# Shaping a minibinder against MopA

A tyrosine at the start of a helix, flanked by a serine and a lysine, is the landmark of this site on MopA, a molybdenum-pterin-binding protein from Pseudomonadota. The binder is a 63-residue miniprotein with three helices. Structures and effects on binding alike come from a structure prediction model and are at best plausible estimates, since none has been measured.

Target sequence: MAMPRSTPPTAPRRAIRPRVYLEPDASVGPGKIDLLRRIDATRSISAAARSMGMSYKRAWQLVDALNRDIGAPVVATATGGRGGGGASLTERGRALVDRYAALEDRLNAAAAPELASLQALVRRTR

Starting binder sequence: MTARELLAAAMEDEEAAPVFGYEGFKRFVRRWLAERGRPEMAEEVIEVDDRRAEANRLLGRDD

Co-folded model of the target and the binder:
Amino acid sequence: MAMPRSTPPTAPRRAIRPRVYLEPDASVGPGKIDLLRRIDATRSISAAARSMGMSYKRAWQLVDALNRDIGAPVVATATGGRGGGGASLTERGRALVDRYAALEDRLNAAAAPELASLQALVRRTR
Amino acid sequence: MTARELLAAAMEDEEAAPVFGYEGFKRFVRRWLAERGRPEMAEEVIEVDDRRAEANRLLGRDD
């Protein structure tokens, strides 16, 4: 039996996780992106919501907001039973996740000296 | 079973994932409970999720 992969391996949390405002009125932050990643991993909005400690209503509110803000579906759902139903990212939803990740990576790399300077203010408990 | 336990069980049923947003989820919960002989629990179960949604919003964890 393969080892269960109920969660991805823990990656270091990024020091900068931006909330991005795009014209005309879109708002995309790490919470919405994390939700999309969990939907992609589980193919279920219910499972994604549970894994984030998020209510089902709130998960749909965020998906609806993204669809409106982006102006096209970022999540698609399908009717049907097990194996034929569920949720998935659209091509635009995947592009959003990928481009946000690239932006996050670039911001963290560019700001490394400033992040180190801020880290120096944190009192160490030893 | 409590309303919290019923909500969790309904959300774990992969065959019943709603197709059309939160209104579809509420229809699913009502049907799911009726099929299990508990149609009277529907609004209480839905209210658990509604309260969690407001708590999620207030804690700022879903941005």

Initially, the binder's Met11 and Phe25 lie against this tyrosine, the target's Tyr56. Helix 3 of the binder runs along the target's Ser55 to Arg58, and its acidic tail reaches the target's Arg19. Each mutant is compared with the baseline, the best design so far, and its replacements are carried forward only if it becomes the new baseline.

## Helix 3 and the surface around the target's Tyr56

Leucine in place of the binder's Asp49 is predicted to be strongly deleterious. The aspartate rests against the target's Ser55 and Tyr56 and hydrogen bonds to the backbone of Tyr56 and Lys57, whereas the mutant cannot be placed reliably on the target. Backbone NH groups at the start of a helix lack internal partners, so a carboxylate suits them. Leucine probably covers them without satisfying them.

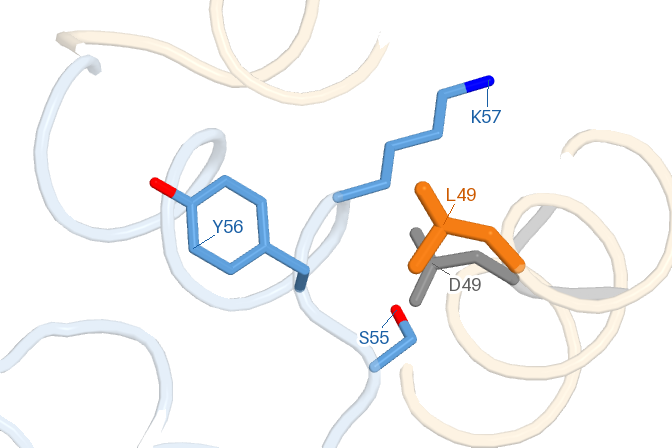
Leucine in place of Asp49, laid onto the earlier pose by the target's Ser55, Tyr56 and Lys57, with the old side chain gray, the new one orange and target residues blue. Each close-up shows one of several predicted models, with close polar atoms joined by dashes; the discussion ignores those that don't recur across predictions.

With glutamine in place of the binder's Asn56, predicted affinity rises, and this mutant becomes the baseline. The asparagine hydrogen bonds to the backbone of the target's Ser55 and touches Arg58. Glutamine keeps that bond, adds one to the backbone of Gly53 and leans on Met54 instead, while the binder's Arg52 also bonds to Gly53. The longer side chain may simply fit this target loop better.

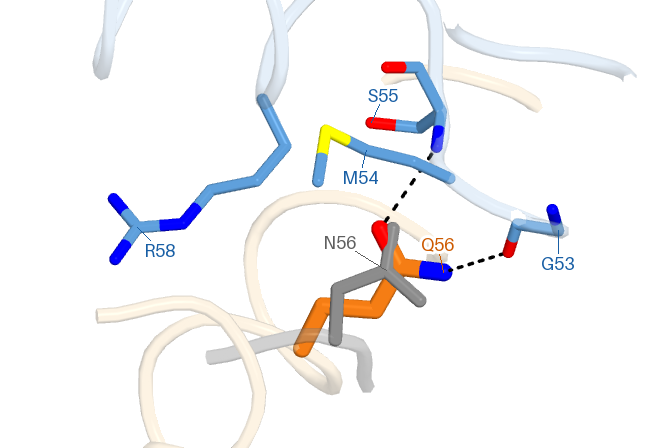
Glutamine in place of Asn56, with the target's Gly53, Met54, Ser55 and Arg58.

Arginine in place of the binder's Glu12, together with tyrosine in place of Phe25, is predicted to be neutral. Position 12 in helix 1 slips from contact with the target's Arg50 to the margin of it. In helix 2, the new ring meets the target's Tyr56 as the old one does, so the added hydroxyl seems tolerated.

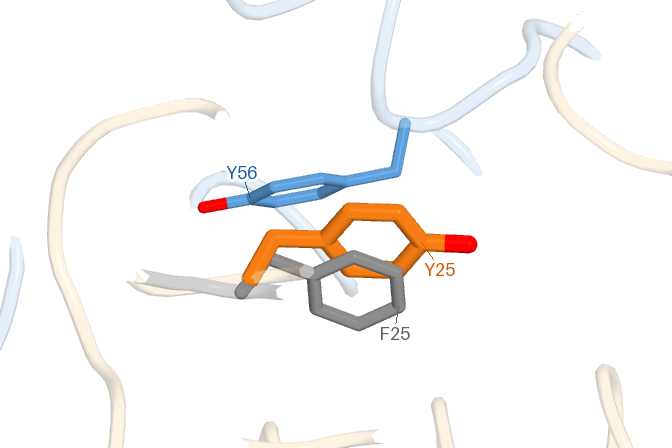
Tyrosine in place of Phe25, beside the target's Tyr56.

The mutant with arginine in place of the binder's Asp50 ranks worse. A salt bridge to the target's Lys57 gives way to a glancing contact, and the binder's Asp62 loses touch with the target's Leu62. Setting a positive charge beside the lysine is the likely cost.

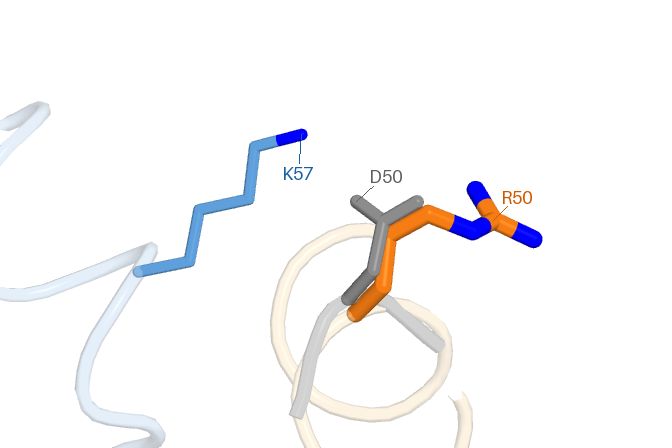
Arginine in place of Asp50, beside the target's Lys57.

Serine in place of the binder's Arg52 and asparagine in place of Ala53 are predicted to destabilize the complex severely. Serine still touches the target's Ser55 but lacks the bond to Gly53. Alanine nestles against the target's Lys57 and Arg58, with its backbone bonded to Ser55, while asparagine only grazes Arg58. The binder's Gln56 and Arg57 lose contacts too, suggesting that helix 3 is displaced, though either replacement could be responsible.

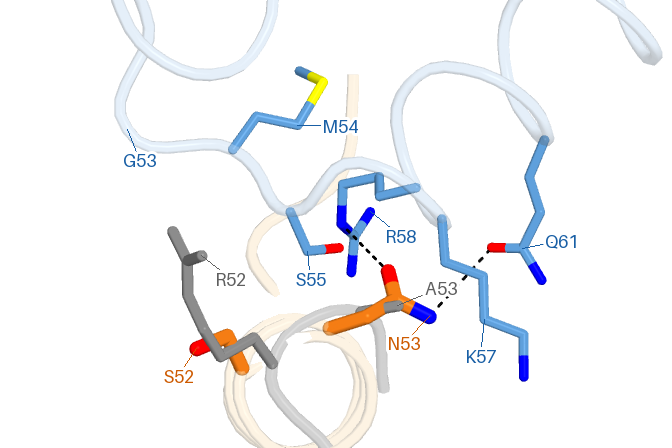
Serine in place of Arg52 and asparagine in place of Ala53, with the target's Gly53 to Ser55, Lys57 and Arg58.

## The loop after helix 1 and its neighbouring helices

Isoleucine in place of the binder's Phe20, with glutamine in place of Arg52, ranks better and becomes the baseline. Loop position 20 trades a faint contact with the target's Gly80 for faint ones with Trp60 and Thr77. Glutamine preserves the arginine's contacts with the target's Gly53 and Ser55. Shedding positive charge near a basic surface may help, but the two effects cannot be separated.

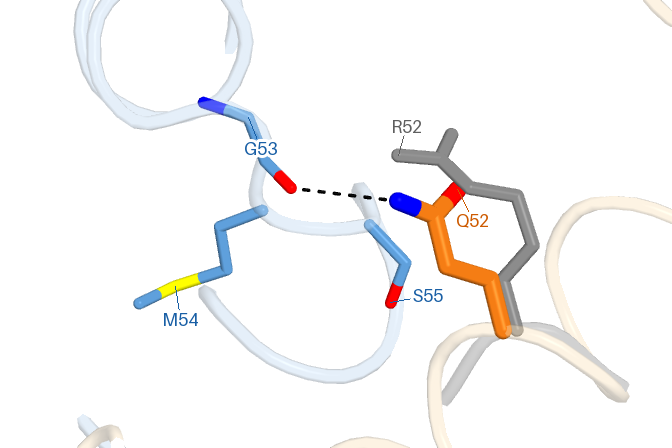
Glutamine in place of Arg52, with the target's Gly53, Met54 and Ser55.

A mutant carrying leucine in place of the binder's Gln52 and glutamate in place of Gln56 is predicted to bind more weakly. Glutamate stays against the target's Met54 and bonds to Ser55 through both backbone and side chain, while leucine hardly reaches Ser55. Neither bonds to the backbone of the target's Gly53, as both glutamines do. Their inability to donate to a carbonyl may contribute.

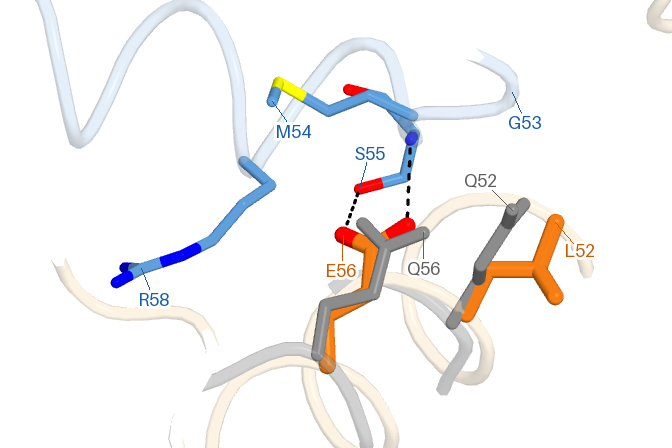
Leucine in place of Gln52 and glutamate in place of Gln56, with the target's Gly53 to Ser55 and Arg58.

Leucine in place of the binder's Glu14 and glutamate in place of Asp49 leave predicted affinity about unchanged. In the loop, position 14 exchanges a hydrogen bond to the target's Ser46 for contact with Tyr56, and the binder's Glu15 picks up bonds to Ser44 and Ser46. Glu49 still bonds to the backbone of the target's Tyr56 and Lys57, although the binder's Gln52 and Ala53 lose their hydrogen bonds. A longer carboxylate appears workable here.

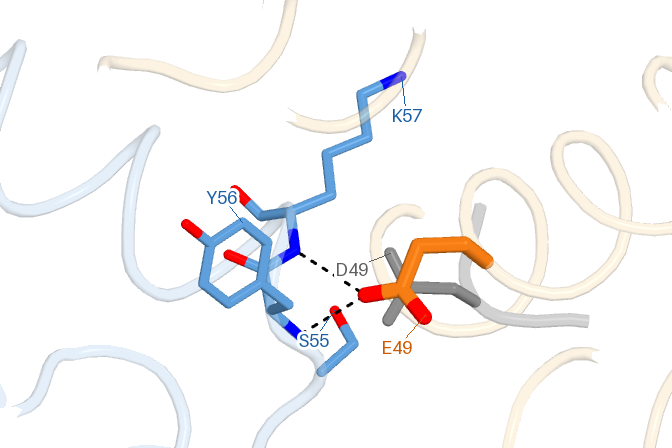
Glutamate in place of Asp49, with the target's Ser55, Tyr56 and Lys57.

Proline in place of the binder's Gly24, along with glutamine in place of Arg27, is predicted to be beneficial, giving a new baseline. Neither helix 2 position holds a lasting contact with MopA, before or after. Elsewhere, the binder's Met11 meets the target's Ser46, Pro18 meets Ser44, and the backbone of Val19 bonds to Tyr56. The effect looks indirect, perhaps through a stiffer start to helix 2 that steadies the preceding loop.

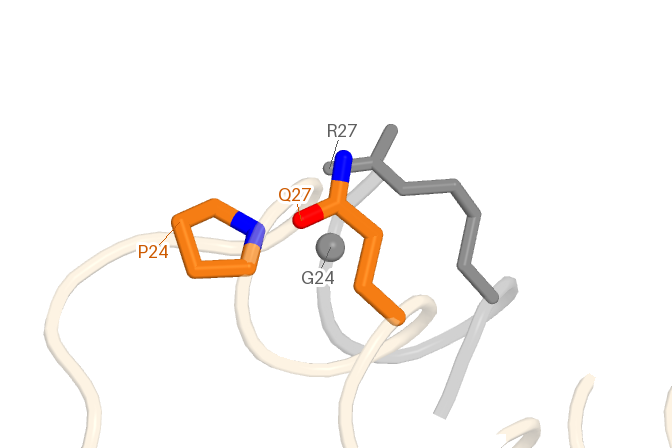
Proline in place of Gly24 and glutamine in place of Arg27, with no target residue near enough to draw.

Lysine in place of the binder's Glu15 and tyrosine in place of Gln52 rank level with the baseline. Lysine gives up a salt bridge to the target's Arg50 but keeps contact with Ala47 and adds Ser44, while tyrosine only brushes Ser55. The binder's Glu14 and Ile20 gain contacts with the target's Ser46 and Ile45, respectively, which may offset the losses.

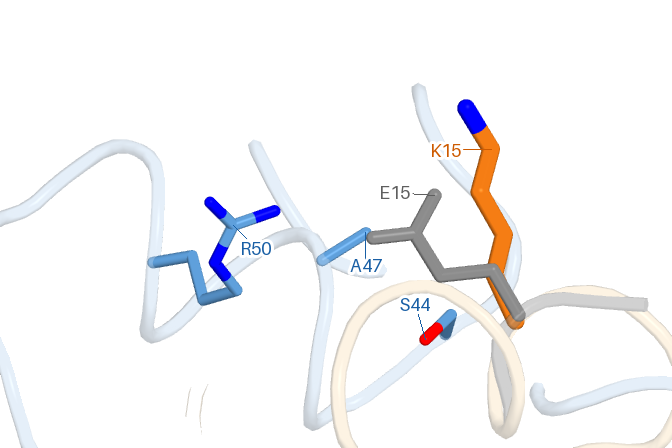
Lysine in place of Glu15, with the target's Ser44, Ala47 and Arg50.

## The helix faces and the binder's tail

With leucine in place of the binder's Phe25 and threonine in place of Ala53, predicted affinity falls. Leucine still meets the target's Tyr56, now joined by the binder's Leu7 and Tyr22. Threonine keeps contact with the target's Lys57 and Arg58 and bonds to Ser55, though no longer through its own backbone. The recently gained contacts of the binder's Met11, Pro18 and Val19 vanish, so the fit seems to shift, through either replacement or both.

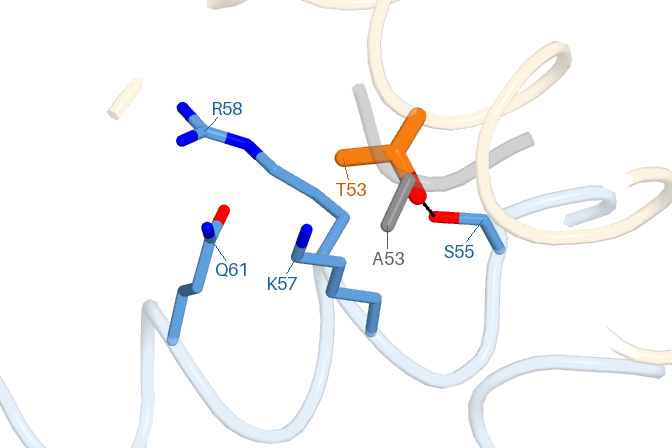
Threonine in place of Ala53, with the target's Ser55, Lys57, Arg58 and Gln61.

Isoleucine in place of the binder's Phe25, combined with lysine in place of Ala53, ranks far worse. No dependable arrangement of the complex emerges. Position 25 loses the ring that faces the target's Tyr56, and position 53 would bring a long, positive side chain up to Lys57 and Arg58. Crowding and repulsion are plausible, although neither replacement is tested alone.

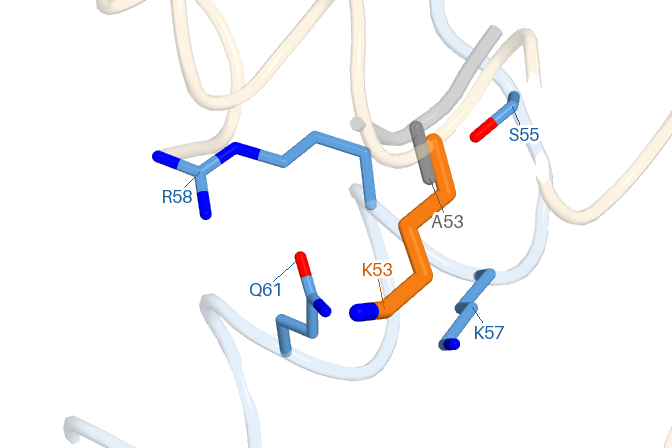
Lysine in place of Ala53, laid onto the earlier pose by the target's Ser55, Lys57, Arg58 and Gln61.

Isoleucine in place of the binder's Gly21 and phenylalanine in place of Asp63 are predicted to weaken binding greatly. In the baseline, the loop glycine's backbone bonds to the target's Tyr56, and the terminal aspartate forms a salt bridge with Arg19 and a backbone bond with Gly29. The mutant's position on the target is too uncertain to interpret. A branched residue may strain the loop, and phenylalanine cannot supply the side-chain charge.

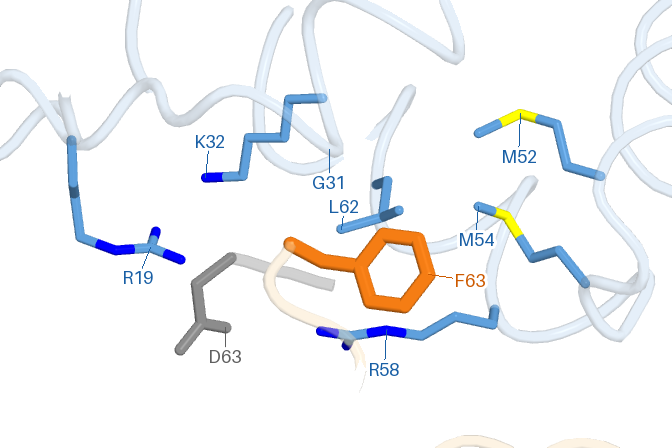
Phenylalanine in place of Asp63, with target residues including Arg19, Gly31, Lys32 and Arg58.

## The binder's loop and the polar face of helix 3

Glutamine in place of the binder's Glu14, with aspartate in place of Glu15, is predicted to be deleterious. Both keep the old contacts: position 14 bonds to the target's Ser46, and position 15 touches Ala47 and pairs with Arg50. These offer no explanation, but farther along the loop the binder's Pro18 leaves the target's Gly86, and Ile20 leaves Ala76 and Ala87. The loop may sit less well.

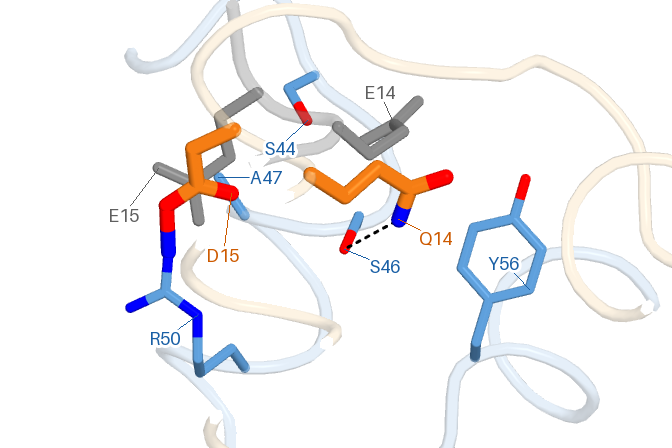
Glutamine in place of Glu14 and aspartate in place of Glu15, with the target's Ser44, Ser46, Ala47, Arg50 and Tyr56.

Proline in place of the binder's Glu14 is predicted to stabilize the complex, and the mutant becomes the baseline. Position 14 loses its bond to the target's Ser46 and makes no persistent contact. The binder's Glu15 lets go of the target's Ala47 and Arg50, and Pro18 of Ser44. In return, the backbone of the binder's Met11 bonds to Ser46, and Ile20 meets the target's Ile45. Proline presumably restricts the loop to a more suitable shape.

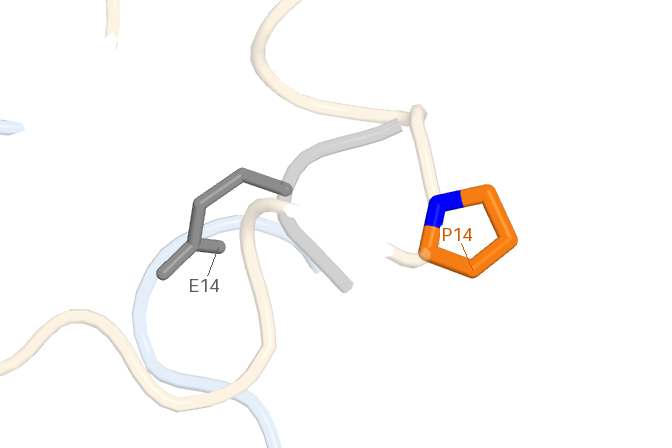
Proline in place of Glu14, with the old binder laid onto the new pose and no target residue near enough to draw.

Tyrosine in place of the binder's Gln56 and glutamate in place of Arg57 make little predicted difference. The ring retains contact with the target's Met54 and Arg58 but not the backbone bonds to Gly53 and Ser55. Position 57 withdraws from Arg58, while the binder's Glu12 gains contact with the target's Arg50. The glutamine's bonds thus seem dispensable when a ring covers the same surface, at least in this pairing.

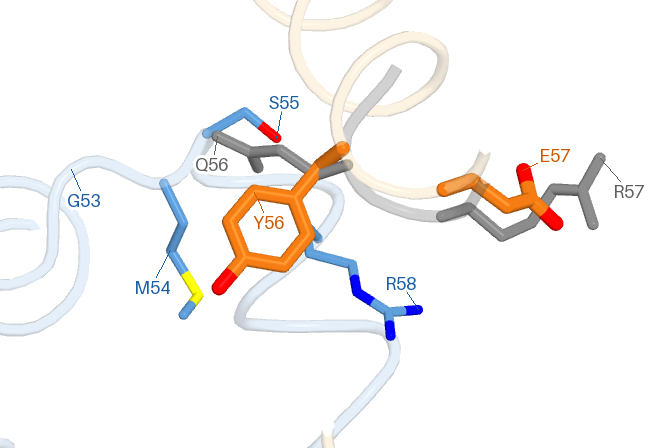
Tyrosine in place of Gln56 and glutamate in place of Arg57, with the target's Gly53 to Ser55 and Arg58.

For proline in place of the binder's Val19, predicted affinity falls sharply. This loop position keeps its backbone bond to the target's Tyr56. Elsewhere, the binder's Gln56 merely loses the target's Arg58, and Glu12 gains Arg50. Such small changes do not account for the drop; proline may impose an awkward backbone geometry.

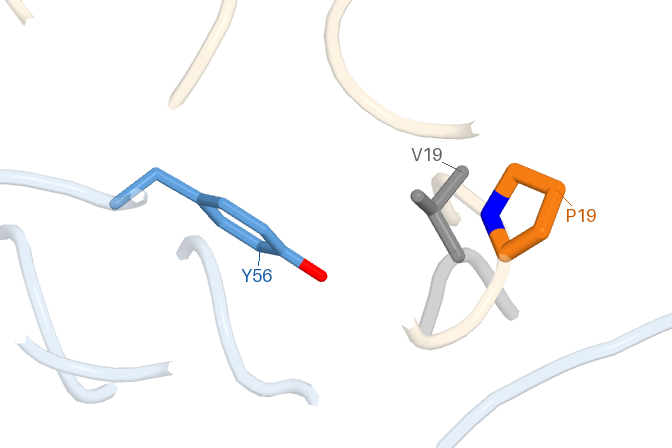
Proline in place of Val19, beside the target's Tyr56.

Glutamine in place of the binder's Asp49, paired with asparagine in place of Gln52, ranks worse. Gln49 bonds to the target's Ser55 and the backbone of Tyr56, but not to the backbone of Lys57. Asparagine scarcely reaches Ser55, and the binder's Ala53 loses its backbone bond there. A neutral amide probably caps the target helix less well than a carboxylate, though position 52 may share the cost.

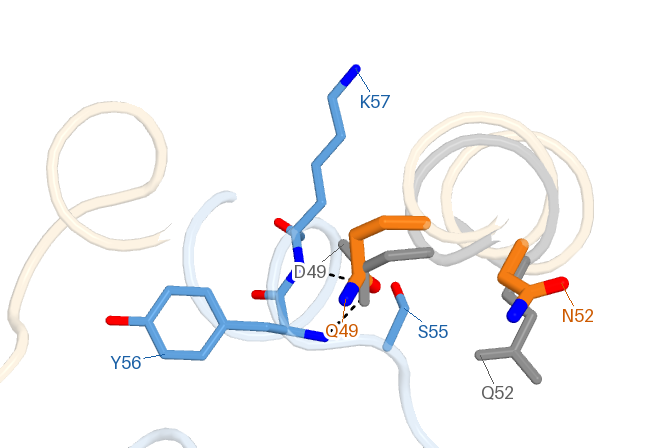
Glutamine in place of Asp49 and asparagine in place of Gln52, with the target's Ser55, Tyr56 and Lys57.

## What MopA asks of a binder

The best design carries Pro14, Ile20, Pro24, Gln27, Gln52 and Gln56. It ranks far better than the starting binder, and its interface is predicted with confidence.

Final binder sequence: MTARELLAAAMEDPEAAPVIGYEPFKQFVRRWLAERGRPEMAEEVIEVDDRQAEAQRLLGRDD

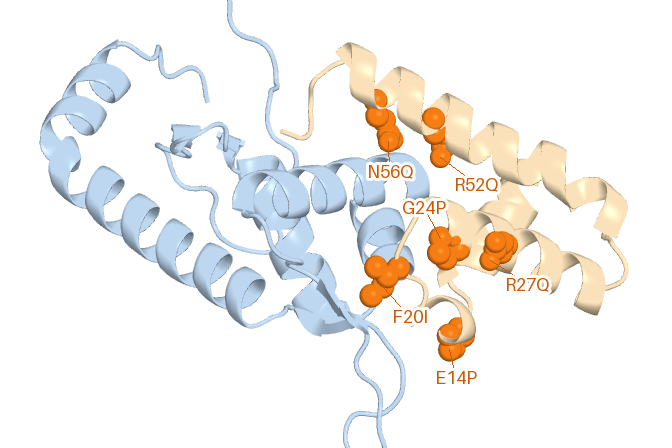
The whole final complex, with the target pale blue, the binder pale orange and side chains that differ from the start as orange spheres.

Along binder helix 3, the predictions favor a carboxylate at position 49 to cap the backbone of the target's Tyr56 and Lys57, and aspartate at 50 to pair with Lys57. They favor glutamines at 52 and 56 beside the target's Gly53 to Ser55, though tyrosine appears tolerable at either. Alanine suits position 53: every mutant with a larger residue there ranks worse, albeit always alongside another replacement.

Around the target's Tyr56, the favored arrangement is the binder's Met11, an aromatic ring at 25, and backbone bonds from Val19 and Gly21. The binder's Ile20 supplies a nonpolar side chain for the target's Ile45, Trp60, Ala76, Thr77 and Ala87, while Glu12 and Asp63 pair with the target's Arg50 and Arg19. Proline is favored at binder position 14 and, together with Gln27, at 24, apparently for shape.

The predictions argue against removing the charge at binder position 49, reversing it at 50, adding bulk at 53 or placing proline at 19. They also favor leaving Gly21 and Asp63 alone, although those are tested only together.